# Interface mutations in a minibinder against a Flavobacterium response regulatory domain-containing protein

## The starting interface

The starting design is a helical minibinder of 67 residues, modelled against a response regulatory domain-containing protein from Flavobacterium. All structures and binding outcomes described here come from computation rather than measurement.

Target sequence: MKKRLHALAIDDHVVVLEGYHFMFKNLNQNFKELQFVKAHDCKTGYHAITEHEDNPFDIALIDYSIPQFPEKKLFSGEDLAVLVRQTMPKCKIIMMTMHKEVDIMNSILQKVNPEGFINKSDCTTDELIDGFQLVLKGKTFYSQTVANYIARRNNGIVLEDIDVRIILLLAKGVKNKNLTKYIPLSESSIEKRKYRIKRLLEVDGGDEDLINEARTKGYI

Starting binder sequence: SEVRRIIAFARSQGQDELALRIQRVFLPDDDDGLEAALAALPPERRGMFFEDLETFGRIILEYRASQ

The predicted pose of the binder on its target:
């Protein structure tokens, strides 16, 4: 059977789009033909998706941080990925991000549940290509930052961003009395959160033990 | 092939390490000693990271503009 690949890539850096295009063109081992559509913001991504409703993409590589299109309520690549799901439900979605924020990762996993989810800092180009091929074969591929988050979530222990920030400040040597300079909470509220975190992570000791356990479990 | 010409162009622009990494990805069977040349690099310079992808995309655009 002759096989055609129809791909979309959305990234506001032209050189990145060229790199993705070249990767697909030169790894086209199972495809007779490649159609590769490039978009550089939410607006051009919106038009690419809506104009191809009757000729859907097989795979979409979508960067999280791209210029918004507020008129259509598209504020990030996440919103475009939701549009892809609604418009062409068979399209495989690979989300690309530089962000490590838990709320961003959780939102993408909940709203998109992409077949690929890659932190750009995690992968060599070889690993990216392997991940793209896995997704094209119907598998999932999560880079290490995302995989570590999913593993922690499956163990039932997800710390809020403010809790992770408290631990990071303590690890940098910030004194307890000075945490309120960086955290919009009262000193008593911070102490209550530290106590709860220690119970969640099963830490019996003080702040140093909390820091060590958080490092061991990959929260920091 | 265009891959080989882009690799040669990258070398002409002083991007010898990038050229080795591109060759490993796209032409792994073409060069005796490719893995030895990569192993001579520090571990952190043996792979293509996302920053290298940006440099690679620029090299592609420059090569094509020069043709």
């Amino acid at each position: 059977m002759k096989k055609r690949l129809h791909a979309l890539a959305i990234d506001d850096h032209v050189v990145v789009l060229e790199g993705y295009h070249f990767m697909f063109k030169n790894l086209n081992q199972n495809f007779k033909e490649l159609q590769f559509v490039k978009a550089h913001d939410c607006k051009t991504g919106y038009h690419a998706i809506t104009e191809h409703e009757d000729n859907p993409f097989d795979i979409a590589l979508i960067d999280y941080s791209i210029p918004q299109f507020p008129e259509k309520k598209l504020f990030s690549g996440e919103d475009l990925a939701v549009l892809v799901r609604q418009t062409m439900p068979k399209c495989k979605i690979i989300m690309m991000t530089m962000h490590k924020e838990v709320d961003i990762m959780n939102s993408i996993l909940q709203k998109v549940n992409p077949e690929g989810f890659i932190n750009k800092s995690d992968c060599t180009t070889d690993e990216l290509i392997d991940g793209f091929q896995l997704v094209l074969k119907g598998k999932t591929f999560y880079s290490q930052t995302v995989a570590n988050y999913i593993a922690r979530r499956n163990n039932g222990i997800v710390l809020e961003d403010i809790d992770v920030r408290i631990i990071l400040l303590l690890a940098k040597g910030v004194k307890n009395k000075n945490l309120t300079k960086y955290i919009p909470l009262s000193e008593s509220s911070i102490e209550k959160r530290k106590y709860r975190i220690k119970r969640l992570l099963e830490v019996d000791g003080g702040d140093e033990d909390l820091i060590n356990e958080a490092r061991t479990k990959g929260y920091i | 092939s265009e891959v080989r010409r882009i690799i040669a162009f990258a070398r002409s622009q002083g991007q010898d390490e990038l050229a080795l990494r591109i060759q490993r990805v796209f032409l792994p069977d073409d060069d005796d000693g490719l893995e030895a040349a990569l192993a001579a690099l520090p571990p952190e310079r043996r792979g293509m990271f996302f920053e290298d992808l940006e440099t690679f995309g620029r090299i592609i655009l420059e090569y094509r503009a020069s043709q």

The binder covers a largely hydrophobic target helix, from Val14 to Leu27, and a neighbouring segment from Lys120 to Ile129. Binder helix 4 lies along the target helix. Its Phe50 packs against target Val16, Tyr20 and Lys120, its Leu53 against Gly19, Tyr20 and Met23, its Glu54 against Val15 and Val16, and its Leu61 against Glu18. Target Phe22 is surrounded by binder Val3 and Ile6 from helix 1, Phe26 from helix 2, and Phe56 and Ile60 from helix 4.

In the binder loop preceding helix 4, Met48 hydrogen-bonds to target Thr125, and Phe49 rests on target Thr124. Binder Glu2, Arg24 and Arg64 form salt bridges with target Lys25, Asp126 and Glu18, respectively.

Each candidate is made by mutating the reference, meaning the best binder design so far, and is compared with it.

## Helices 2 and 3

According to the model, Val25Ile/Gly33Asn likely enhances binding. In binder helix 2, Val25 only grazes target Asp126 and Ile129, whereas the longer isoleucine settles against Thr125 and Asp126. Position 33, in helix 3, has no persistent contact with the target as either residue. Closer packing at position 25 is a plausible explanation, although the two mutations are not tested separately. Both are carried forward in the new reference.

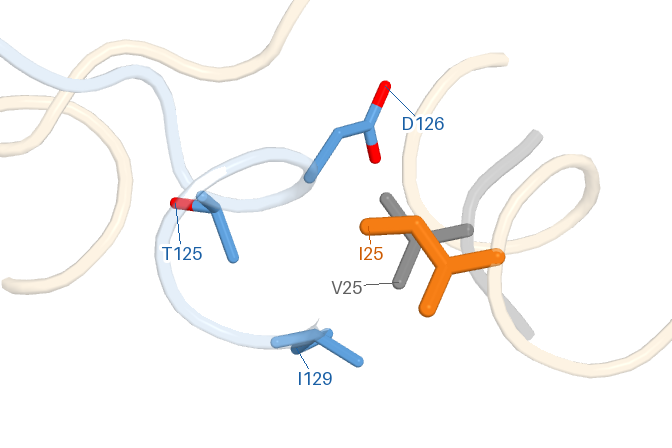
Val25Ile beside target Thr125, Asp126 and Ile129, with the old side chain in gray, the new one in orange and target residues in blue. These views use one predicted model apiece and draw its polar contacts as dashes; a bond that most other predictions lack is treated as absent in the text.

## Helix 4 and the preceding loop

With Met48Leu/Arg64Ile in place, the binder is predicted to bind the target far worse. In the reference, Met48 lies against target Thr125 and shares a main-chain hydrogen bond with it, while Arg64 pairs with target Glu18 despite the nearby positive charge of target Lys25. The candidate cannot be placed reliably on the target. Isoleucine cannot keep the salt bridge, and branched leucine may fit the loop poorly, but their shares of the loss are unknown. The reference is unchanged.

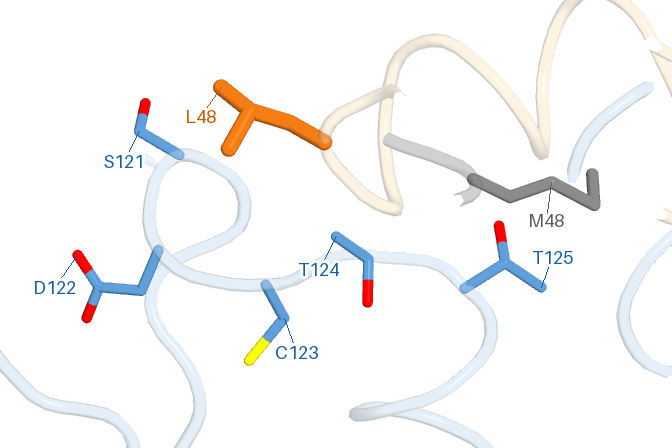
Met48Leu near target residues Ser121 to Thr125, with the candidate superimposed on the reference pose.

If Phe56Lys were made, binding would be expected to suffer severely. Binder Phe56 belongs to the nonpolar cluster around target Phe22, and the lysine candidate has no well-defined binding mode. Lysine removes an aromatic partner and brings a charge into hydrophobic surroundings, which probably accounts for the loss. Phe56 is retained.

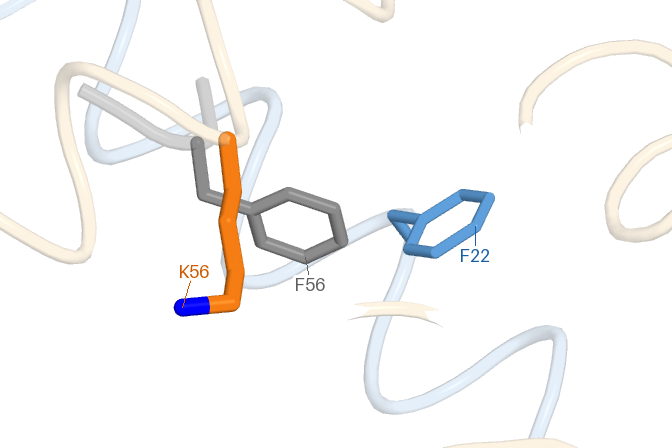
Phe56Lys next to target Phe22.

The Met48Pro change hurts predicted binding. The model gives no dependable arrangement for this complex, so the fate of the contacts with target Thr125 cannot be read from it. Proline restricts the backbone, lacks an amide hydrogen and has less reach than methionine, any of which could disturb a loop that both hydrogen-bonds to the target and packs against it. The mutation is dropped.

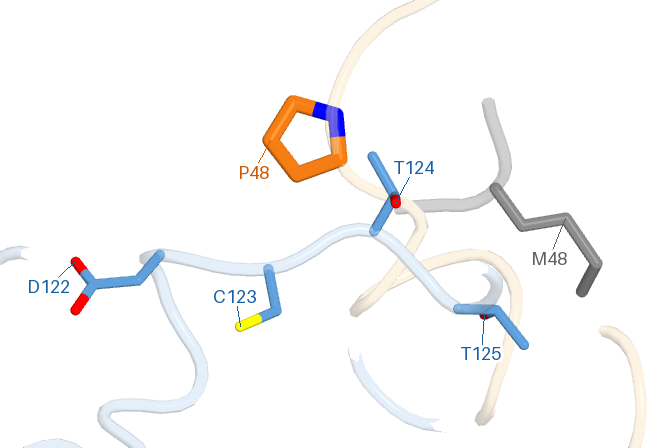
Met48Pro overlaid on the reference pose, with target Asp122, Cys123, Thr124 and Thr125.

The computed outcome of Glu54Leu is a strongly destabilized complex. Binder Glu54 lies against target Val15 and Val16, so a hydrophobic replacement might seem suitable, yet the leucine candidate has no trustworthy placement. The contacts do not explain this well. Glutamate may suit the site because its unbranched stem can touch the valines while its charged tip stays in water. The reference keeps Glu54.

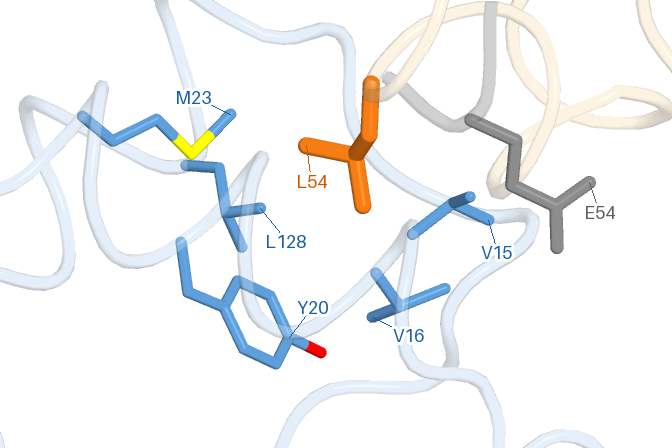
Glu54Leu with target Val15, Val16, Tyr20, Met23 and Leu128.

From what the model says, Arg58Phe likely has little or no effect on binding. Arginine and phenylalanine both make only glancing contact with target Val15. This helix 4 position appears too peripheral for an aromatic ring to add useful packing, and the mutation is not adopted.

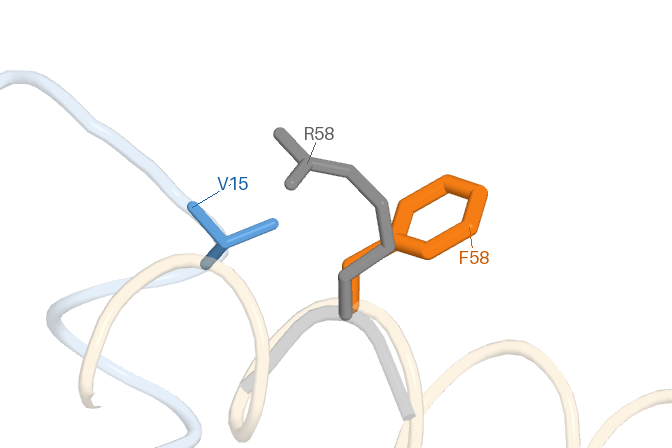
Arg58Phe near target Val15.

With Gly47His in place, the binder is expected to bind the target far better. Binder Gly47 scarcely reaches target Thr124, whereas histidine supplies a ring that rests against it. Farther along the interface, binder Leu61 gains contact with target Val14. The new side chain probably fills unused space, and replacing glycine may also steady the loop next to Met48. This candidate becomes the reference.

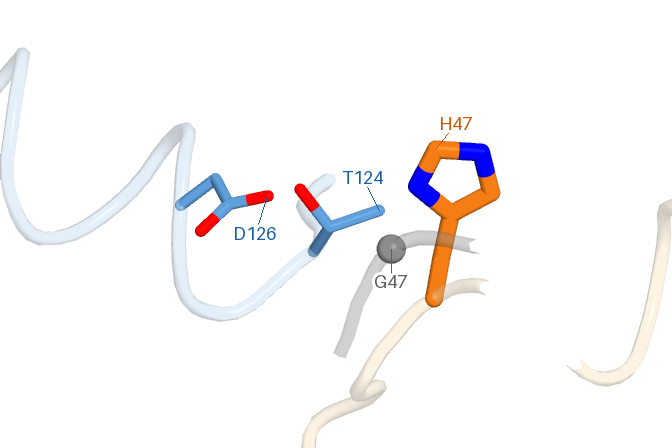
Gly47His with target Thr124 and Asp126.

If Glu54Gly were made, modelled binding would be badly compromised. Glycine gives up the packing against target Val15 and Val16, keeping only a faint contact with Val15. Binder Met48 also loses its hydrogen bonding and packing with target Thr125, and a new contact between binder Ile25 and target Ile129 does not compensate. Glycine may loosen helix 4 and the adjoining loop. Since leucine also fares poorly here, neither bulk nor helix propensity alone seems to explain the preference for glutamate, which is retained.

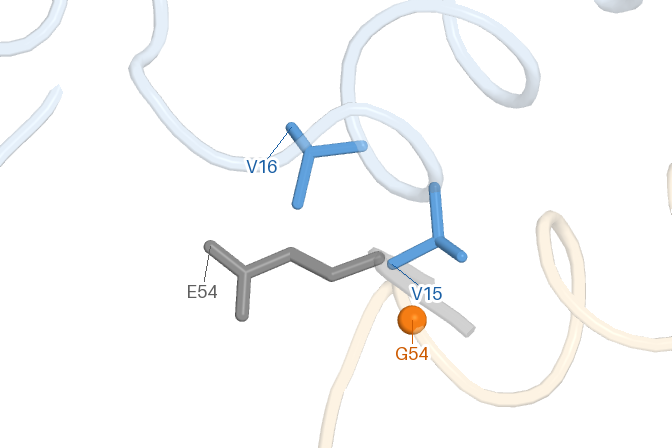
Glu54Gly opposite target Val15 and Val16.

## The contact face of helix 2

The Ile25Asn/Phe26Trp change greatly hurts predicted binding. In the reference, Ile25 sits against target Thr125 and Asp126, and Phe26 nestles among target Phe22, Met23, Asn26 and Leu27. The model finds no convincing fit for the candidate. Asparagine is a poor substitute for a nonpolar side chain, and tryptophan may be too large for the space that phenylalanine fills. Either could be responsible, and neither is kept.

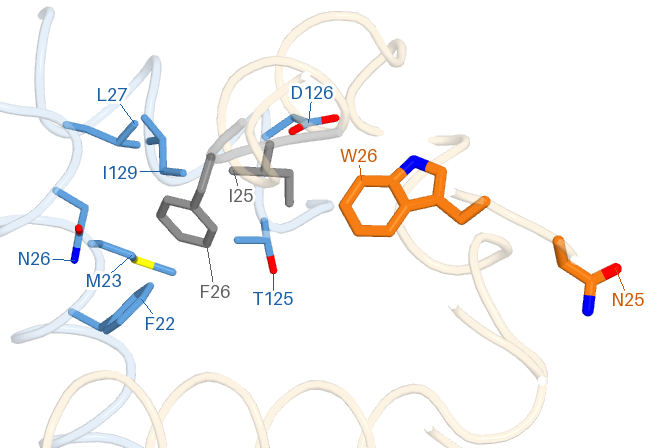
Ile25Asn/Phe26Trp superimposed on the reference pose, among target Phe22, Met23, Asn26, Leu27, Thr125, Asp126 and Ile129.

The predicted outcome of Ile25Ala/Phe26Glu is a much less stable complex. The same helix 2 contacts are at stake, and the binder's position is again uncertain. Alanine shortens the side chain facing target Thr125, while glutamate would put a charge beside target Phe22, Met23 and Leu27. Together, the two candidates suggest that this face needs nonpolar side chains of suitable size, without showing which position matters more. The reference stands.

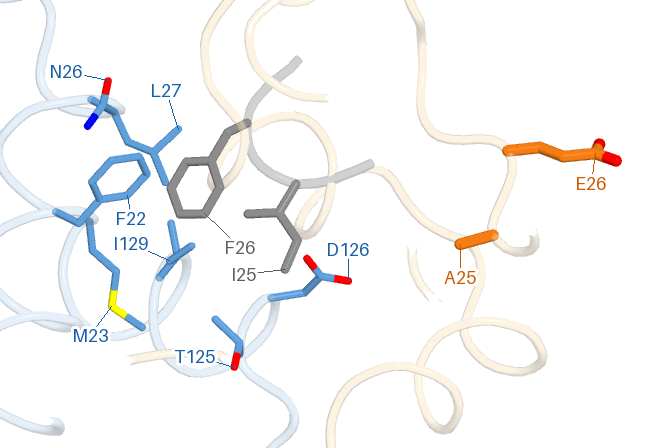
Ile25Ala/Phe26Glu overlaid on the reference pose, with target Phe22, Met23, Asn26, Leu27, Thr125, Asp126 and Ile129.

## The loops and helices 1 and 4

The model indicates that Asp32Pro/Phe49Asn likely enhances binding. Binder position 32 makes no lasting target contact before or after mutation. At position 49, the packing of phenylalanine against target Thr124 gives way to light contact between asparagine and target Cys123, Thr124 and Thr125, so the contacts offer no clear reason for the gain. Proline may stiffen its loop, or asparagine may better suit the turn into helix 4. Both mutations enter the reference.

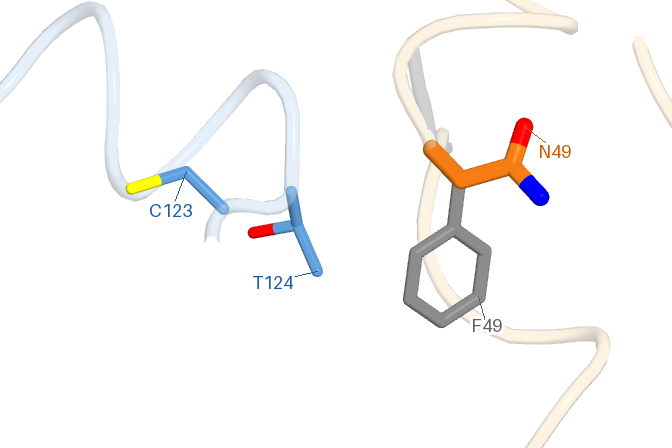
Phe49Asn beside target Cys123 and Thr124.

With Leu53Ala/Arg64Tyr in place, the binder is computed to bind far worse. Binder Leu53 normally covers target Gly19, Tyr20 and Met23, and Arg64 pairs with target Glu18. No reliable complex emerges for the candidate. Alanine probably leaves a gap over the target glycine, and tyrosine cannot form the salt bridge. Both candidates lacking Arg64 do poorly, but each carries another mutation, so its own contribution remains unresolved. The reference is kept.

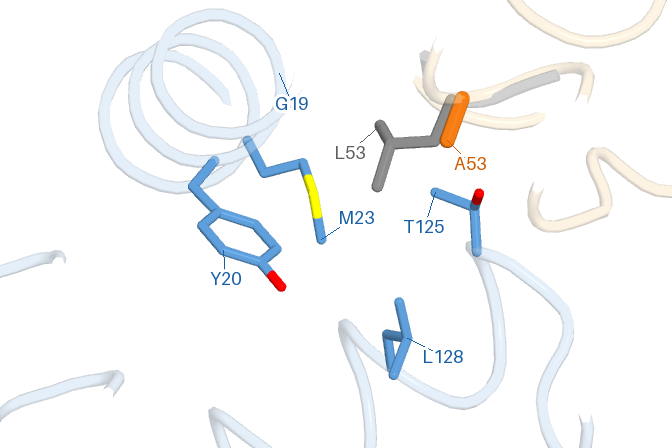
Leu53Ala superimposed on the reference pose, with target Gly19, Tyr20, Met23, Thr125 and Leu128.

If Met48Ile/Gly57Met were made, predicted binding would fall sharply. In the reference, Met48 holds the loop against target Thr125, and Gly57 just brushes target Val15, Glu18 and Gly19. The candidate's orientation on the target is unresolved. Isoleucine branches next to the backbone and could distort the loop, while methionine at position 57 could crowd the closely approaching helices. Neither mutation is carried forward.

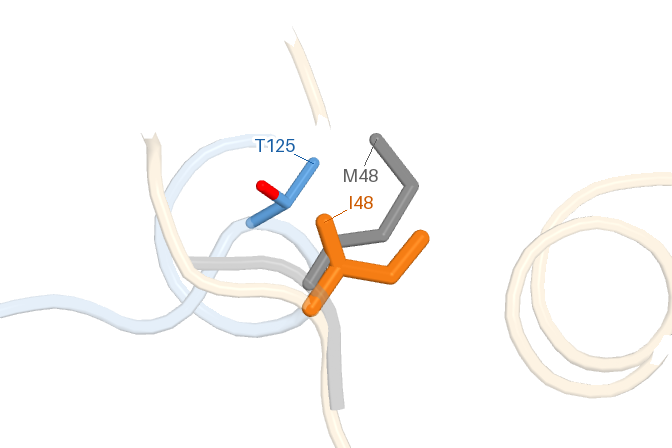
Met48Ile next to target Thr125.

The Ile6Asp/Met48Leu change is expected to hurt binding severely. Binder Ile6 contacts target Phe22 and binder Met48 contacts target Thr125, but the candidate is too uncertainly placed to assign new contacts. Aspartate would introduce a charge into the nonpolar cluster, as lysine does at position 56. Met48Leu may also contribute, though it is never tested alone. The reference remains as it is.

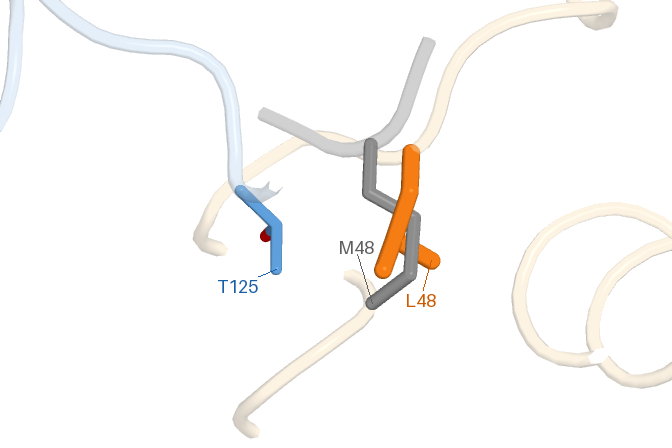
Met48Leu beside target Thr125.

The modelled outcome of Met48Ser/Phe50Leu is a greatly destabilized complex. In the reference, Met48 engages target Thr125, and Phe50 sits among target Val16, Tyr20, Lys120 and Leu128. Neither replacement stays in contact with the target. Binder Leu53, Glu54 and Leu61 also lose target Gly19, Val16 and Val14, respectively, while binder Phe56 gains target Gly19 and Met23 and binder Ile25 gains target Ile129. This pattern suggests that the binder shifts once the loop and the start of helix 4 lose their hold. The pair is discarded.

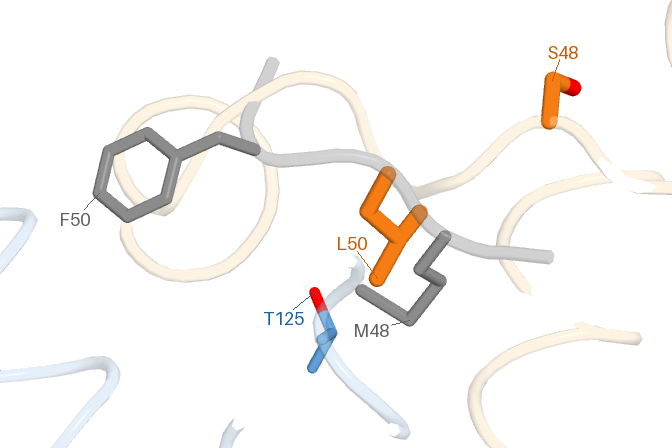
Met48Ser/Phe50Leu near target Thr125, with the reference binder superimposed on the candidate's pose.

## The whole interface

The best design carries Val25Ile/Asp32Pro/Gly33Asn/Gly47His/Phe49Asn. It is predicted to bind far better than the starting design, and its interface is modelled with confidence.

Final binder sequence: SEVRRIIAFARSQGQDELALRIQRIFLPDDDPNLEAALAALPPERRHMNFEDLETFGRIILEYRASQ

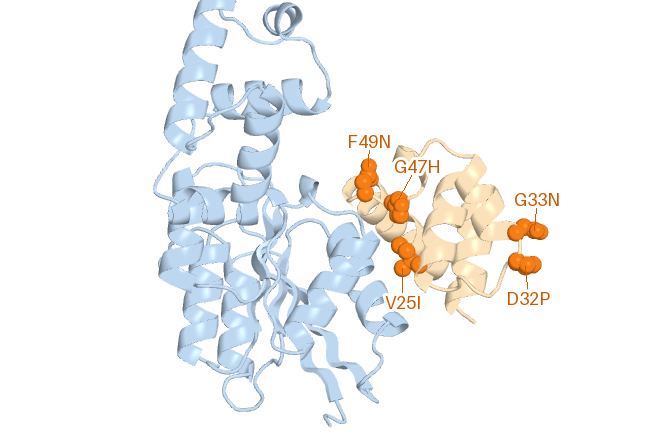
The final complex, with the target in pale blue, the binder in pale orange and side chains that differ from the start as orange spheres.

Against the target helix, the predictions favor a closely fitted, mostly nonpolar binder surface. Phe50 and Leu53 lie around target Tyr20, and Val3, Ile6, Phe26, Phe56 and Ile60 enclose target Phe22. Of these binder residues, only Phe56 is tested alone. Glutamate is favored over leucine or glycine at binder position 54, and position 57 may need to stay small. The salt bridges of binder Glu2, Arg24 and Arg64 persist in the best design, while position 58 accepts either arginine or phenylalanine.

Against target Thr124 to Asp126, the predictions favor histidine at binder position 47, the only gain traced to a single mutation, and methionine at position 48 with its backbone hydrogen bonding intact. Isoleucine at position 25 and asparagine at position 49 are favored together with their partner mutations, Gly33Asn and Asp32Pro. The predictions argue against placing charges around target Phe22, shrinking the binder's central hydrophobic side chains, or replacing Met48 in the loop that meets target Thr125.